# Designing a minibinder against a Streptomyces pentapeptide repeat protein

The target was a pentapeptide repeat-containing protein from Streptomyces.

Target sequence: MPTDPRAAAALRAWADGTDTYLDVVRLDLSATDLSGADIALGLLCEADLRRARLIDTDLYRAHLEGAALDEADLTGATHDTASPARTWRPGSPTGERTSRP

Starting binder: SEARREEIRRDLKETLDGLYDEYMERVRDVRENAPEGERERLIRELIEETVDKIREAGAEFERKKREWKAEQAQ

The predicted pose of the binder on its target:
């Protein structure tokens, strides 16, 4: 469970079936274990997913634009259709939104 | 009824799938046709627009759910 109360509440609402899709735009999910989760079509834009565990996670058509994925574990995750490919690169630890020279 | 609840859920999923398809098509168009210096800005605008559309669809789904519950209470 994430430390940020807003992130924890969003996850509970989604897990309880209160919300049909996950919406964690710009929320702090760092170091959160989402392994095996079905977060297809979810809104995770600009979320902090650094060090998150996303093992065997269904990210089909999830929106991950600008999300931070540094050191996240994406082993076995379904992500070939998640987000626009050019703002997130599979196999890279980066979901960086930071500017580069 | 349960069938109506399931129909409303299915309609939301279909809407979200459609919004994803539209978003990806527009992103592809920006990457192929927009000036390189504008691509990041245009994609950010598309992201914000798509998030707004998805959240609006979610709000419509919640409104339909409340109407269904009100009908059950009669």
């Amino acid at each position: 469970m994430p430390t940020d109360p807003r992130a924890a509440a969003a996850l509970r609402a989604w897990a309880d079936g209160t919300d049909t899709y996950l919406d964690v735009v710009r929320l702090d999910l760092s170091a959160t274990d989402l392994s095996g989760a079905d977060i297809a079509l979810g809104l995770l834009c600009e979320a902090d997913l650094r060090r998150a565990r996303l093992i065997d996670t269904d990210l089909y058509r999830a929106h991950l634009e600008g999300a931070a994925l540094d050191e996240a574990d994406l082993t076995g995750a379904t992500h070939d259709t998640a987000s626009p490919a050019r703002t997130w690169r599979p196999g890279s630890p980066t979901g960086e939104r930071t500017s580069r020279p | 009824s349960e069938a109506r609840r399931e129909e409303i859920r299915r309609d939301l999923k279909e809407t979200l799938d459609g919004l994803y398809d539209e978003y990806m098509e527009r992103v592809r168009d920006v990457r192929e046709n927009a000036p390189e210096g504008e691509r990041e800005r245009l994609i950010r605008e598309l992201i914000e627009e798509t998030v707004d559309k998805i959240r609006e669809a979610g709000a419509e789904f919640e409104r339909k759910k409340r109407e269904w519950k009100a009908e059950q209470a009669q």

Every complex described here was modeled, and every binding outcome was predicted from those models rather than measured.

## Round 1

The starting binder, serving as the first reference (the best design so far), received p.Leu12Phe, p.Val51Ala and p.Ile54Arg. In helix 1, Leu12 had rested on target Thr20. In helix 2, Val51 had touched target Leu43, and Ile54 target Tyr21, Leu43 and His63.

The variant underperformed badly in silico and was discarded. It could not be placed reliably on the target, plausibly because alanine withdrew packing from a hydrophobic patch while arginine pushed a charge into it.

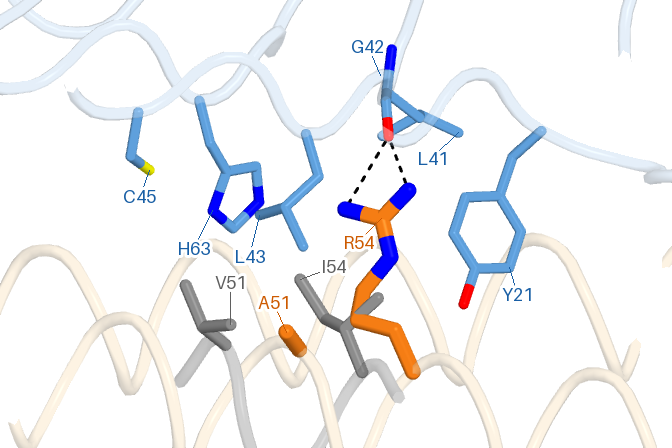
Binder p.Ile54Arg and p.Val51Ala near target Tyr21, Leu43 and His63, with old side chains gray, new ones orange and target residues blue. Each close-up shows one of several predicted models, with close polar atoms joined by dashes; the text goes by what most predictions agree on, which may be fewer bonds.

## Round 2

Helix 2 received p.Ile47Met and p.Phe61Met. Ile47 had lain against target Cys45 and Glu65, while Phe61 had only grazed target Thr20.

The calculation favored the pair, which became the reference. Met47 kept the same partners and Met61 made no lasting contact. Flexible methionine may have fitted better at 47, but neither substitution was tested alone.

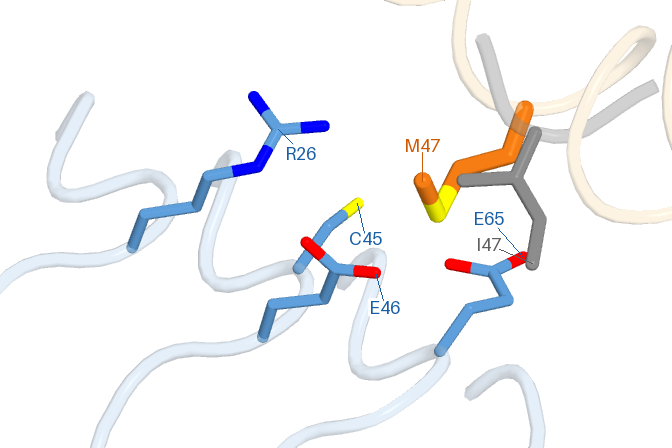
Binder p.Ile47Met beside target Cys45, Glu46 and Glu65.

## Round 3

Next came p.Asp17Met and p.Tyr23Phe in helix 1. Asp17 had touched target Leu41 and held target Arg61 through a salt bridge and a backbone hydrogen bond. In this reference, Tyr23 had merely brushed target His63, Glu65 and Ser83.

Predicted affinity was essentially unchanged, so the reference stood. Met17 retained only the Leu41 contact, and Phe23 skimmed His63. Asp17's bonds to Arg61 thus seemed replaceable.

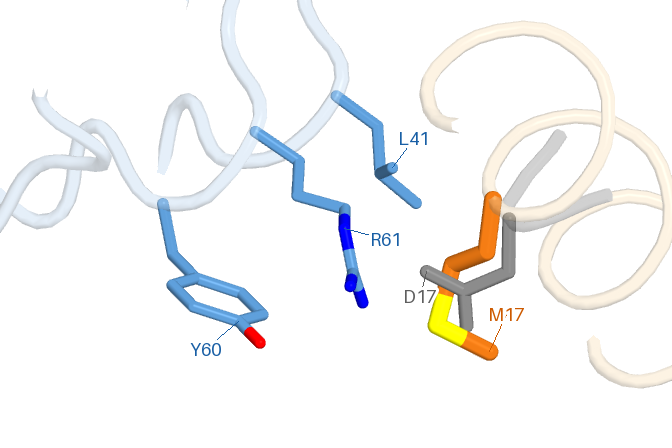
Binder p.Asp17Met near target Leu41, Tyr60 and Arg61.

## Round 4

This round combined p.Arg9Lys and p.Arg55Phe. Arg9, in helix 1, had lightly touched target Thr20, while Arg55, in helix 2, had formed a salt bridge with target Asp23.

The pair was expected to reduce affinity sharply and was dropped. No trustworthy binding arrangement emerged. Lysine preserved the charge at 9, so the likelier cause was phenylalanine's inability to pair with Asp23.

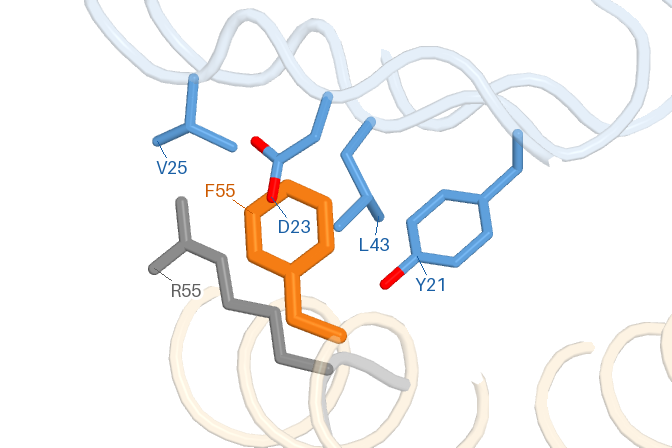
Binder p.Arg55Phe, overlaid on the reference pose, near target Asp23 and Val25.

## Round 5

Helix 1 took p.Tyr23Pro and p.Arg31Gly. Tyr23 had made glancing contact with target His63, Glu65 and Ser83, and Arg31 had lacked a regular partner.

The calculation strongly disfavored this variant, and the reference remained. Neither new residue engaged the target. The damage probably lay in the binder's fold, since proline interrupts a helix's hydrogen bonding and glycine loosens its backbone.

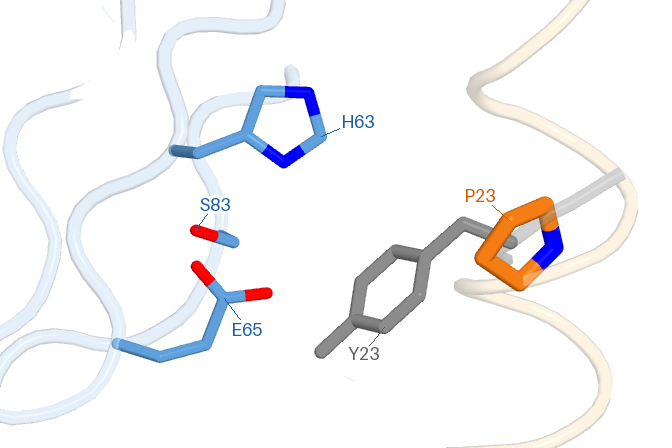
Binder p.Tyr23Pro with target His63, Glu65 and Ser83.

## Round 6

The substitutions were p.Leu16Trp and p.Arg55His. Leu16, in helix 1, had nestled against target Tyr21 and Leu41, and Arg55 had paired with target Asp23.

Together they were predicted to destabilize the complex severely, and neither was kept. The binder's position became uncertain. Histidine, shorter than arginine and mostly neutral, likely failed to replace the salt bridge, and tryptophan may have added crowding.

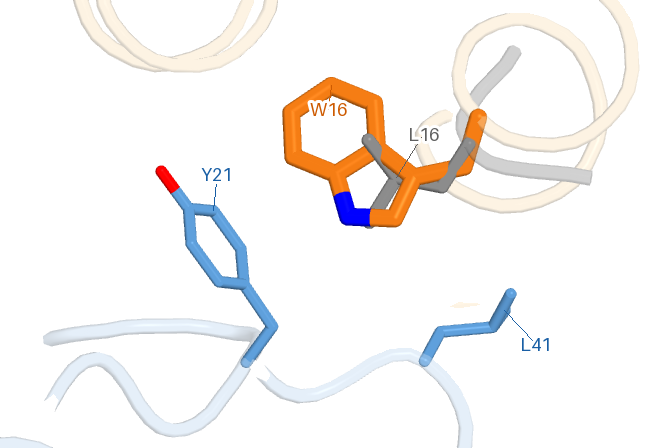
Binder p.Leu16Trp, superimposed on the reference pose, beside target Tyr21 and Leu41.

## Round 7

Here p.Ala3Lys, p.Tyr20Trp and p.Met47Thr arrived together. Ala3 had sat outside the interface. Tyr20, in helix 1, had leaned on target Arg61 and His63 and hydrogen-bonded to the backbone of target Thr81. Met47 had covered target Cys45 and Glu65.

The trio underperformed in silico and was set aside. Lys3 stayed free, Thr47 kept both neighbors, and Trp20 spread across target Arg61, His63, Thr81, Ala82 and Ser83. The Thr81 hydrogen bond disappeared, as did binder Asp17's backbone bond to Arg61. Those losses, or threonine's smaller hydrophobic surface, could have been responsible.

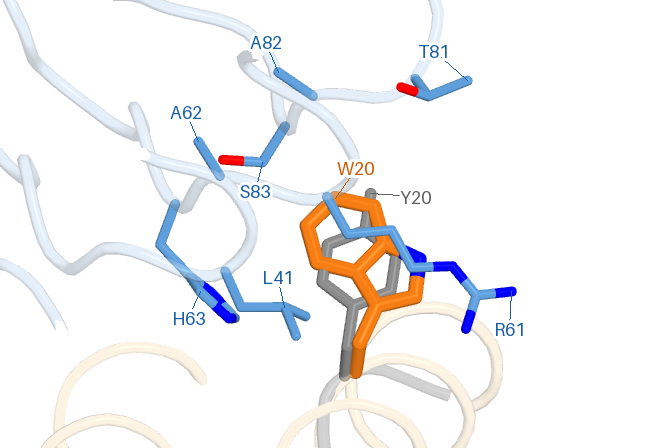
Binder p.Tyr20Trp among target Arg61, His63, Thr81, Ala82 and Ser83.

## Round 8

Aromatic residues replaced charged ones in p.Asp17Trp, p.Arg44Trp and p.Arg55Tyr. The originals had formed salt bridges with target Arg61, Glu46 and Asp23, respectively, although Arg44, in helix 2, had also sat near the positive target Arg26.

A steep drop in affinity was expected, so the reference held. The model found no convincing placement, perhaps because these rings could not supply the charge pairing that had oriented the helices.

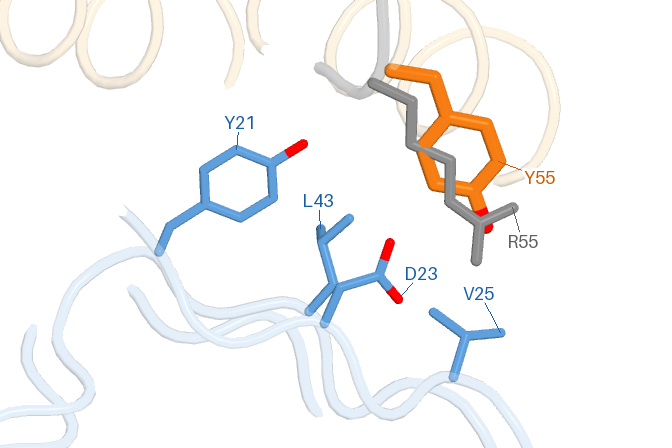
Binder p.Arg55Tyr, laid over the reference pose, near target Asp23 and Val25.

## Round 9

This time p.Asp17Trp was paired with p.Gly58Tyr. Asp17 had engaged target Leu41 and Arg61, while Gly58, in helix 2, had just reached target Tyr21.

The variant was heavily disfavored by the calculation and abandoned. Trp17 kept both partners but lost the salt bridge, and Tyr58 pressed against Tyr21. Binder Leu12, Tyr20 and Ile54 lost their respective interactions with target Thr20, Thr81 and Tyr21, suggesting that the added bulk pried the surfaces apart.

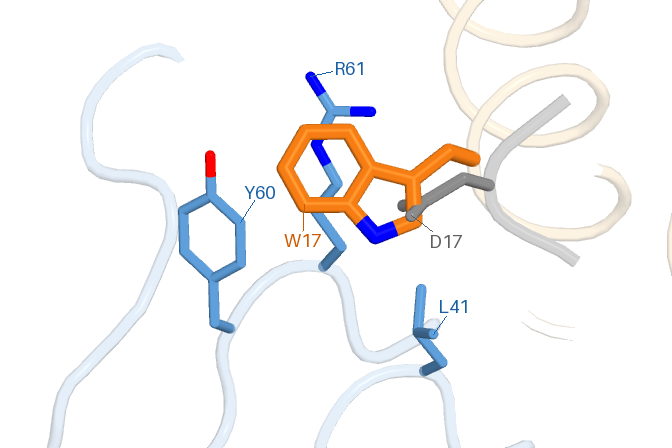
Binder p.Asp17Trp beside target Leu41, Tyr60 and Arg61.

## Round 10

Both p.Asp17Glu and p.Arg44Lys preserved charge. Asp17 had contacted target Leu41 and Arg61, and Arg44 had bridged to target Glu46 near target Arg26.

The variant matched the reference in silico without replacing it. Lys44 reproduced arginine's interactions, while Glu17 held only Leu41. Once again, the salt bridge from position 17 appeared dispensable.

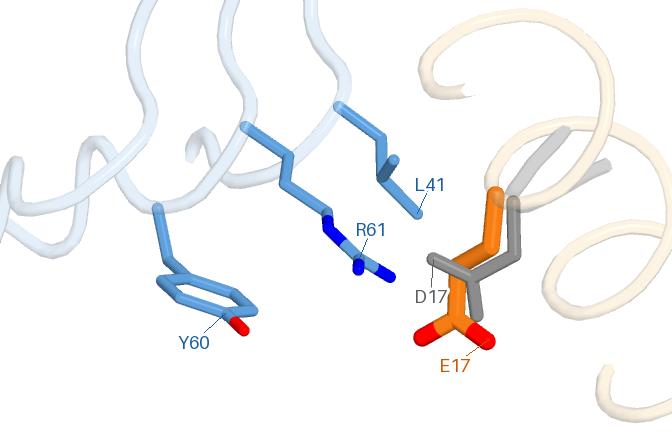
Binder p.Asp17Glu with target Leu41, Tyr60 and Arg61.

## Round 11

Neighboring turns of helix 1 received p.Leu16Ala and p.Tyr20His. Leu16 had touched target Tyr21 and Leu41, and Tyr20 had engaged target Arg61, His63 and Thr81.

The pair was predicted to destabilize the complex greatly and went no further. No dependable pose was found. Shrinking both side chains probably removed too much of this helix's packing surface.

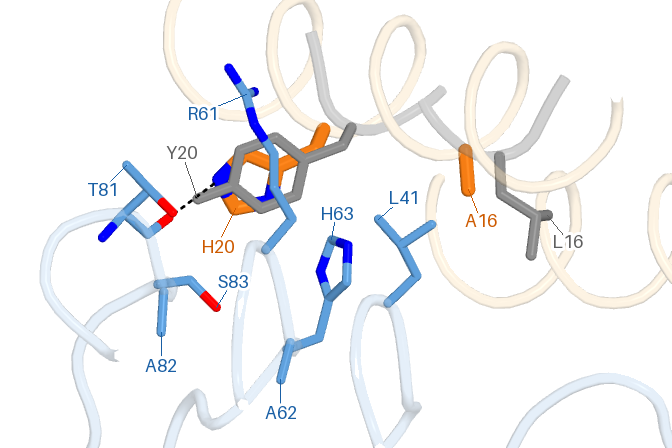
Binder p.Tyr20His and p.Leu16Ala near target Leu41, Arg61, His63 and Thr81.

## Round 12

Neutral amides entered through p.Arg9Gln and p.Arg31Asn. Arg9 had brushed target Thr20, and Arg31 had made no persistent contact.

The calculation showed no real preference, leaving the reference in place. Gln9 still grazed Thr20. Binder Tyr20 gained a hydrogen bond to the backbone of target Ala82, and binder Met24 met target Pro84. Neither arginine seemed essential in this design.

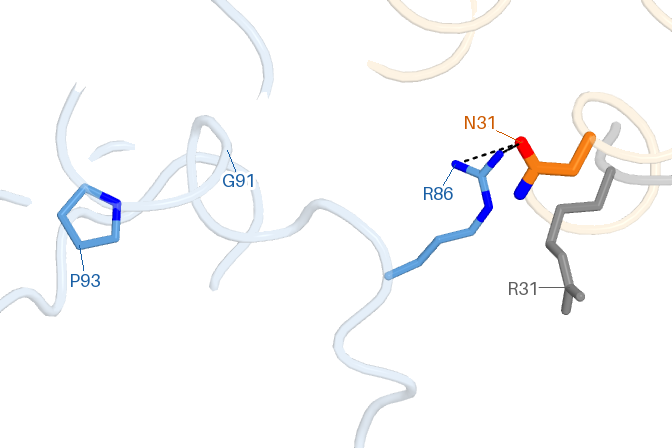
Binder p.Arg31Asn with target Arg86, Gly91 and Pro93.

## Round 13

The next pair was p.Leu12Ala and p.Arg31Glu. Leu12 had rested on target Thr20 and Tyr21, while Arg31 had been unengaged.

These substitutions were expected to reduce affinity and were not retained. Ala12 lost steady contact with the target, and Glu31 scarcely reached target Arg86. The likeliest reading was that position 12 needed a larger hydrophobic side chain than alanine's.

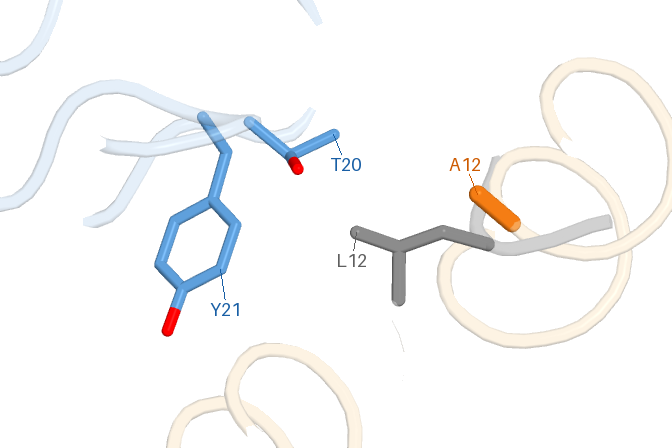
Binder p.Leu12Ala beside target Thr20 and Tyr21.

## Round 14

This round brought p.Leu12Phe, p.Asp17Asn and p.Ile54Val. Leu12 had touched target Thr20 and Tyr21; Asp17, target Leu41 and Arg61; and Ile54, target Tyr21, Leu43 and His63.

The combination outperformed the reference in silico and replaced it. Phe12 lay against Tyr21, and Val54 retained Tyr21 and Leu43. Asn17 exchanged the Arg61 salt bridge for a hydrogen bond while keeping its other contacts. Binder Arg9 gained a salt bridge with target Asp19, and binder Leu16 let go of Tyr21.

A larger residue at 12 and a smaller one at 54 may have improved the fit around Tyr21. The result also pointed toward Ala51 or Arg54, rather than Phe12, as the trouble in round 1.

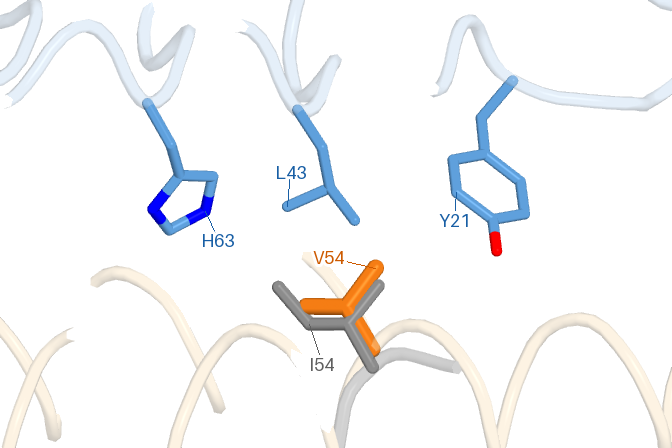
Binder p.Ile54Val among target Tyr21, Leu43 and His63.

## Round 15

The new reference received p.Tyr20Trp and p.Met61His. Tyr20 had contacted target Arg61, His63 and Thr81, and Met61 had by now settled against target Asp19.

Predicted to stabilize the complex, both substitutions were carried forward. Trp20 packed against the same partners without the Thr81 hydrogen bond, and binder Asn17 lost its backbone bond to Arg61. His61 hydrogen-bonded to both the backbone and side chain of Asp19.

Polar histidine plausibly suited that acidic loop residue better than methionine. Trp20's own contribution remained unclear, since it had also appeared in the disfavored round 7 variant.

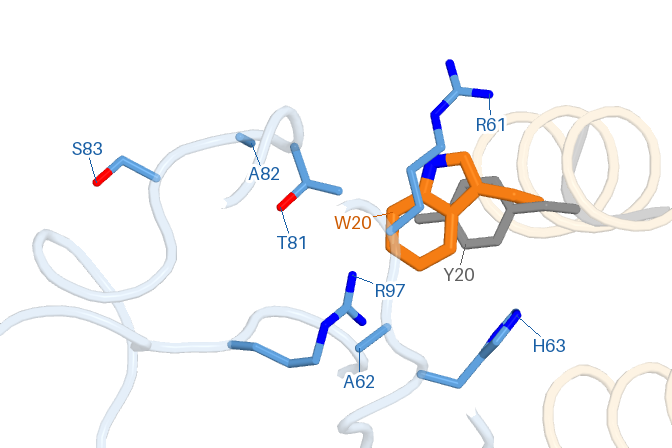
Binder p.Tyr20Trp near target Arg61, His63 and Thr81.

## Round 16

Helix 2 took p.Glu48Gly and p.Arg55Phe. Glu48 had formed a salt bridge with target Arg26, and Arg55 another with target Asp23.

The variant underperformed by a wide margin in silico and was discarded. Its binding mode was unresolved, probably because both charge pairs were gone, and glycine may also have weakened the helix.

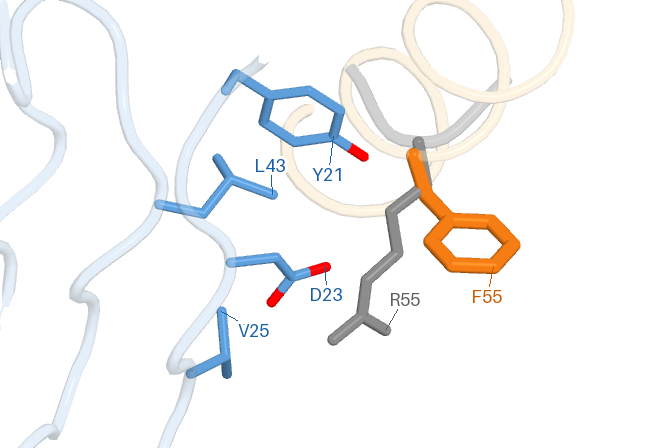
Binder p.Arg55Phe, mapped onto the reference pose, beside target Asp23 and Val25.

## Round 17

Helix 1 received p.Asp21Met and p.Arg31Val. Asp21 had formed a salt bridge with target Arg61, while Arg31 had again lacked a partner.

Affinity was expected to stay about level, and the reference was kept. Met21 lay along Arg61, and Val31 remained free. Binder Trp20 traded its packing on target Thr81 for a hydrogen bond to Arg61's backbone, and binder Met24 reached target Ser83. These gains may have offset the lost charge pair.

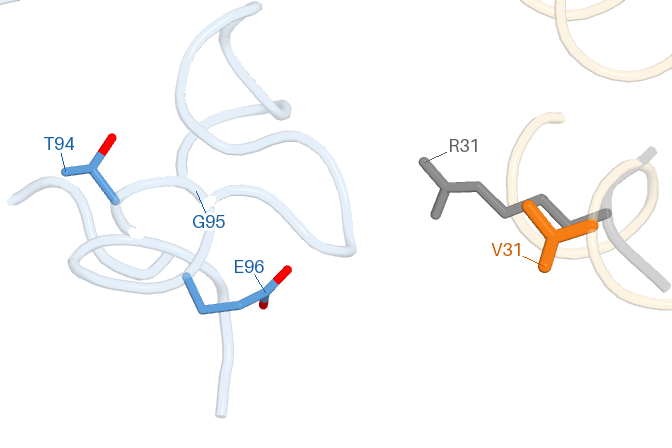
Binder p.Arg31Val with target Thr94, Gly95 and Glu96.

## Round 18

Here p.Leu16Trp accompanied p.Met47Ala. Leu16 had touched target Leu41, and Met47 had spanned target Cys45, Glu46 and Glu65.

The calculation strongly disfavored the pair, so the reference stood. Trp16 contacted target Tyr21, Leu41, Gly42, Leu43 and His63 and bonded to the backbone of target Arg61, but Ala47 lost its hold and the binder shifted. Binder His61 gained contact with target Thr20 while losing its bond to the backbone of target Asp19. Tryptophan may have acted as a wedge just as alanine removed an anchor.

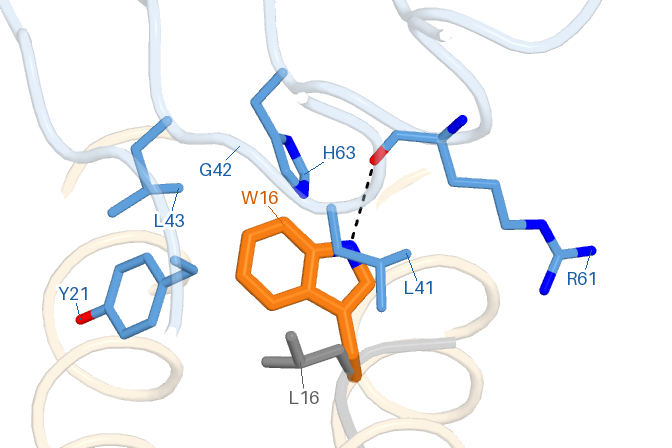
Binder p.Leu16Trp among target Tyr21, Leu41, Leu43, Arg61 and His63.

## The resulting design

The best design came from round 15 and far outperformed the start in silico, with a confidently modeled interface. Relative to the start, it carried p.Leu12Phe, p.Asp17Asn, p.Tyr20Trp, p.Ile47Met, p.Ile54Val and p.Phe61His.

Final binder: SEARREEIRRDFKETLNGLWDEYMERVRDVRENAPEGERERLIRELMEETVDKVREAGAEHERKKREWKAEQAQ

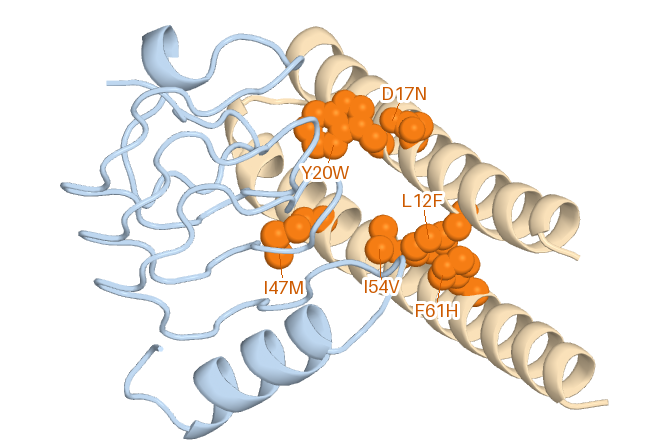
The whole final complex, with the target pale blue, the binder pale orange and side chains that differ from the start as orange spheres.

## What this target wanted

Because substitutions always came in groups, preferences at single positions remained inferences. The predictions favored a well-fitted hydrophobic center laid across the target's loops: binder Phe12 on target Tyr21, Leu16 on target Leu41, and compact valines at 51 and 54 around target Leu43. They also favored designs with a large aromatic at 20, against target Arg61 and His63, and methionine at 47, over target Cys45 and Glu65.

Around that center, they favored complementary polar groups. Binder Arg55 paired with target Asp23, and every variant lacking it fared far worse. Binder Arg44 and Glu48 met target Glu46 and Arg26, while binder Arg5, Arg9, His61 and Lys65 gathered around target Asp19. Binder positions 17, 21 and 31 appeared more forgiving, and lysine could serve at 44.

The predictions argued against variants with tryptophan at binder position 16 or 17, tyrosine at 58, arginine at 54, alanine at 12, 16, 47 or 51, or new prolines or glycines within the helices. They favored side chains sized to fill the available space without displacing their neighbors' contacts.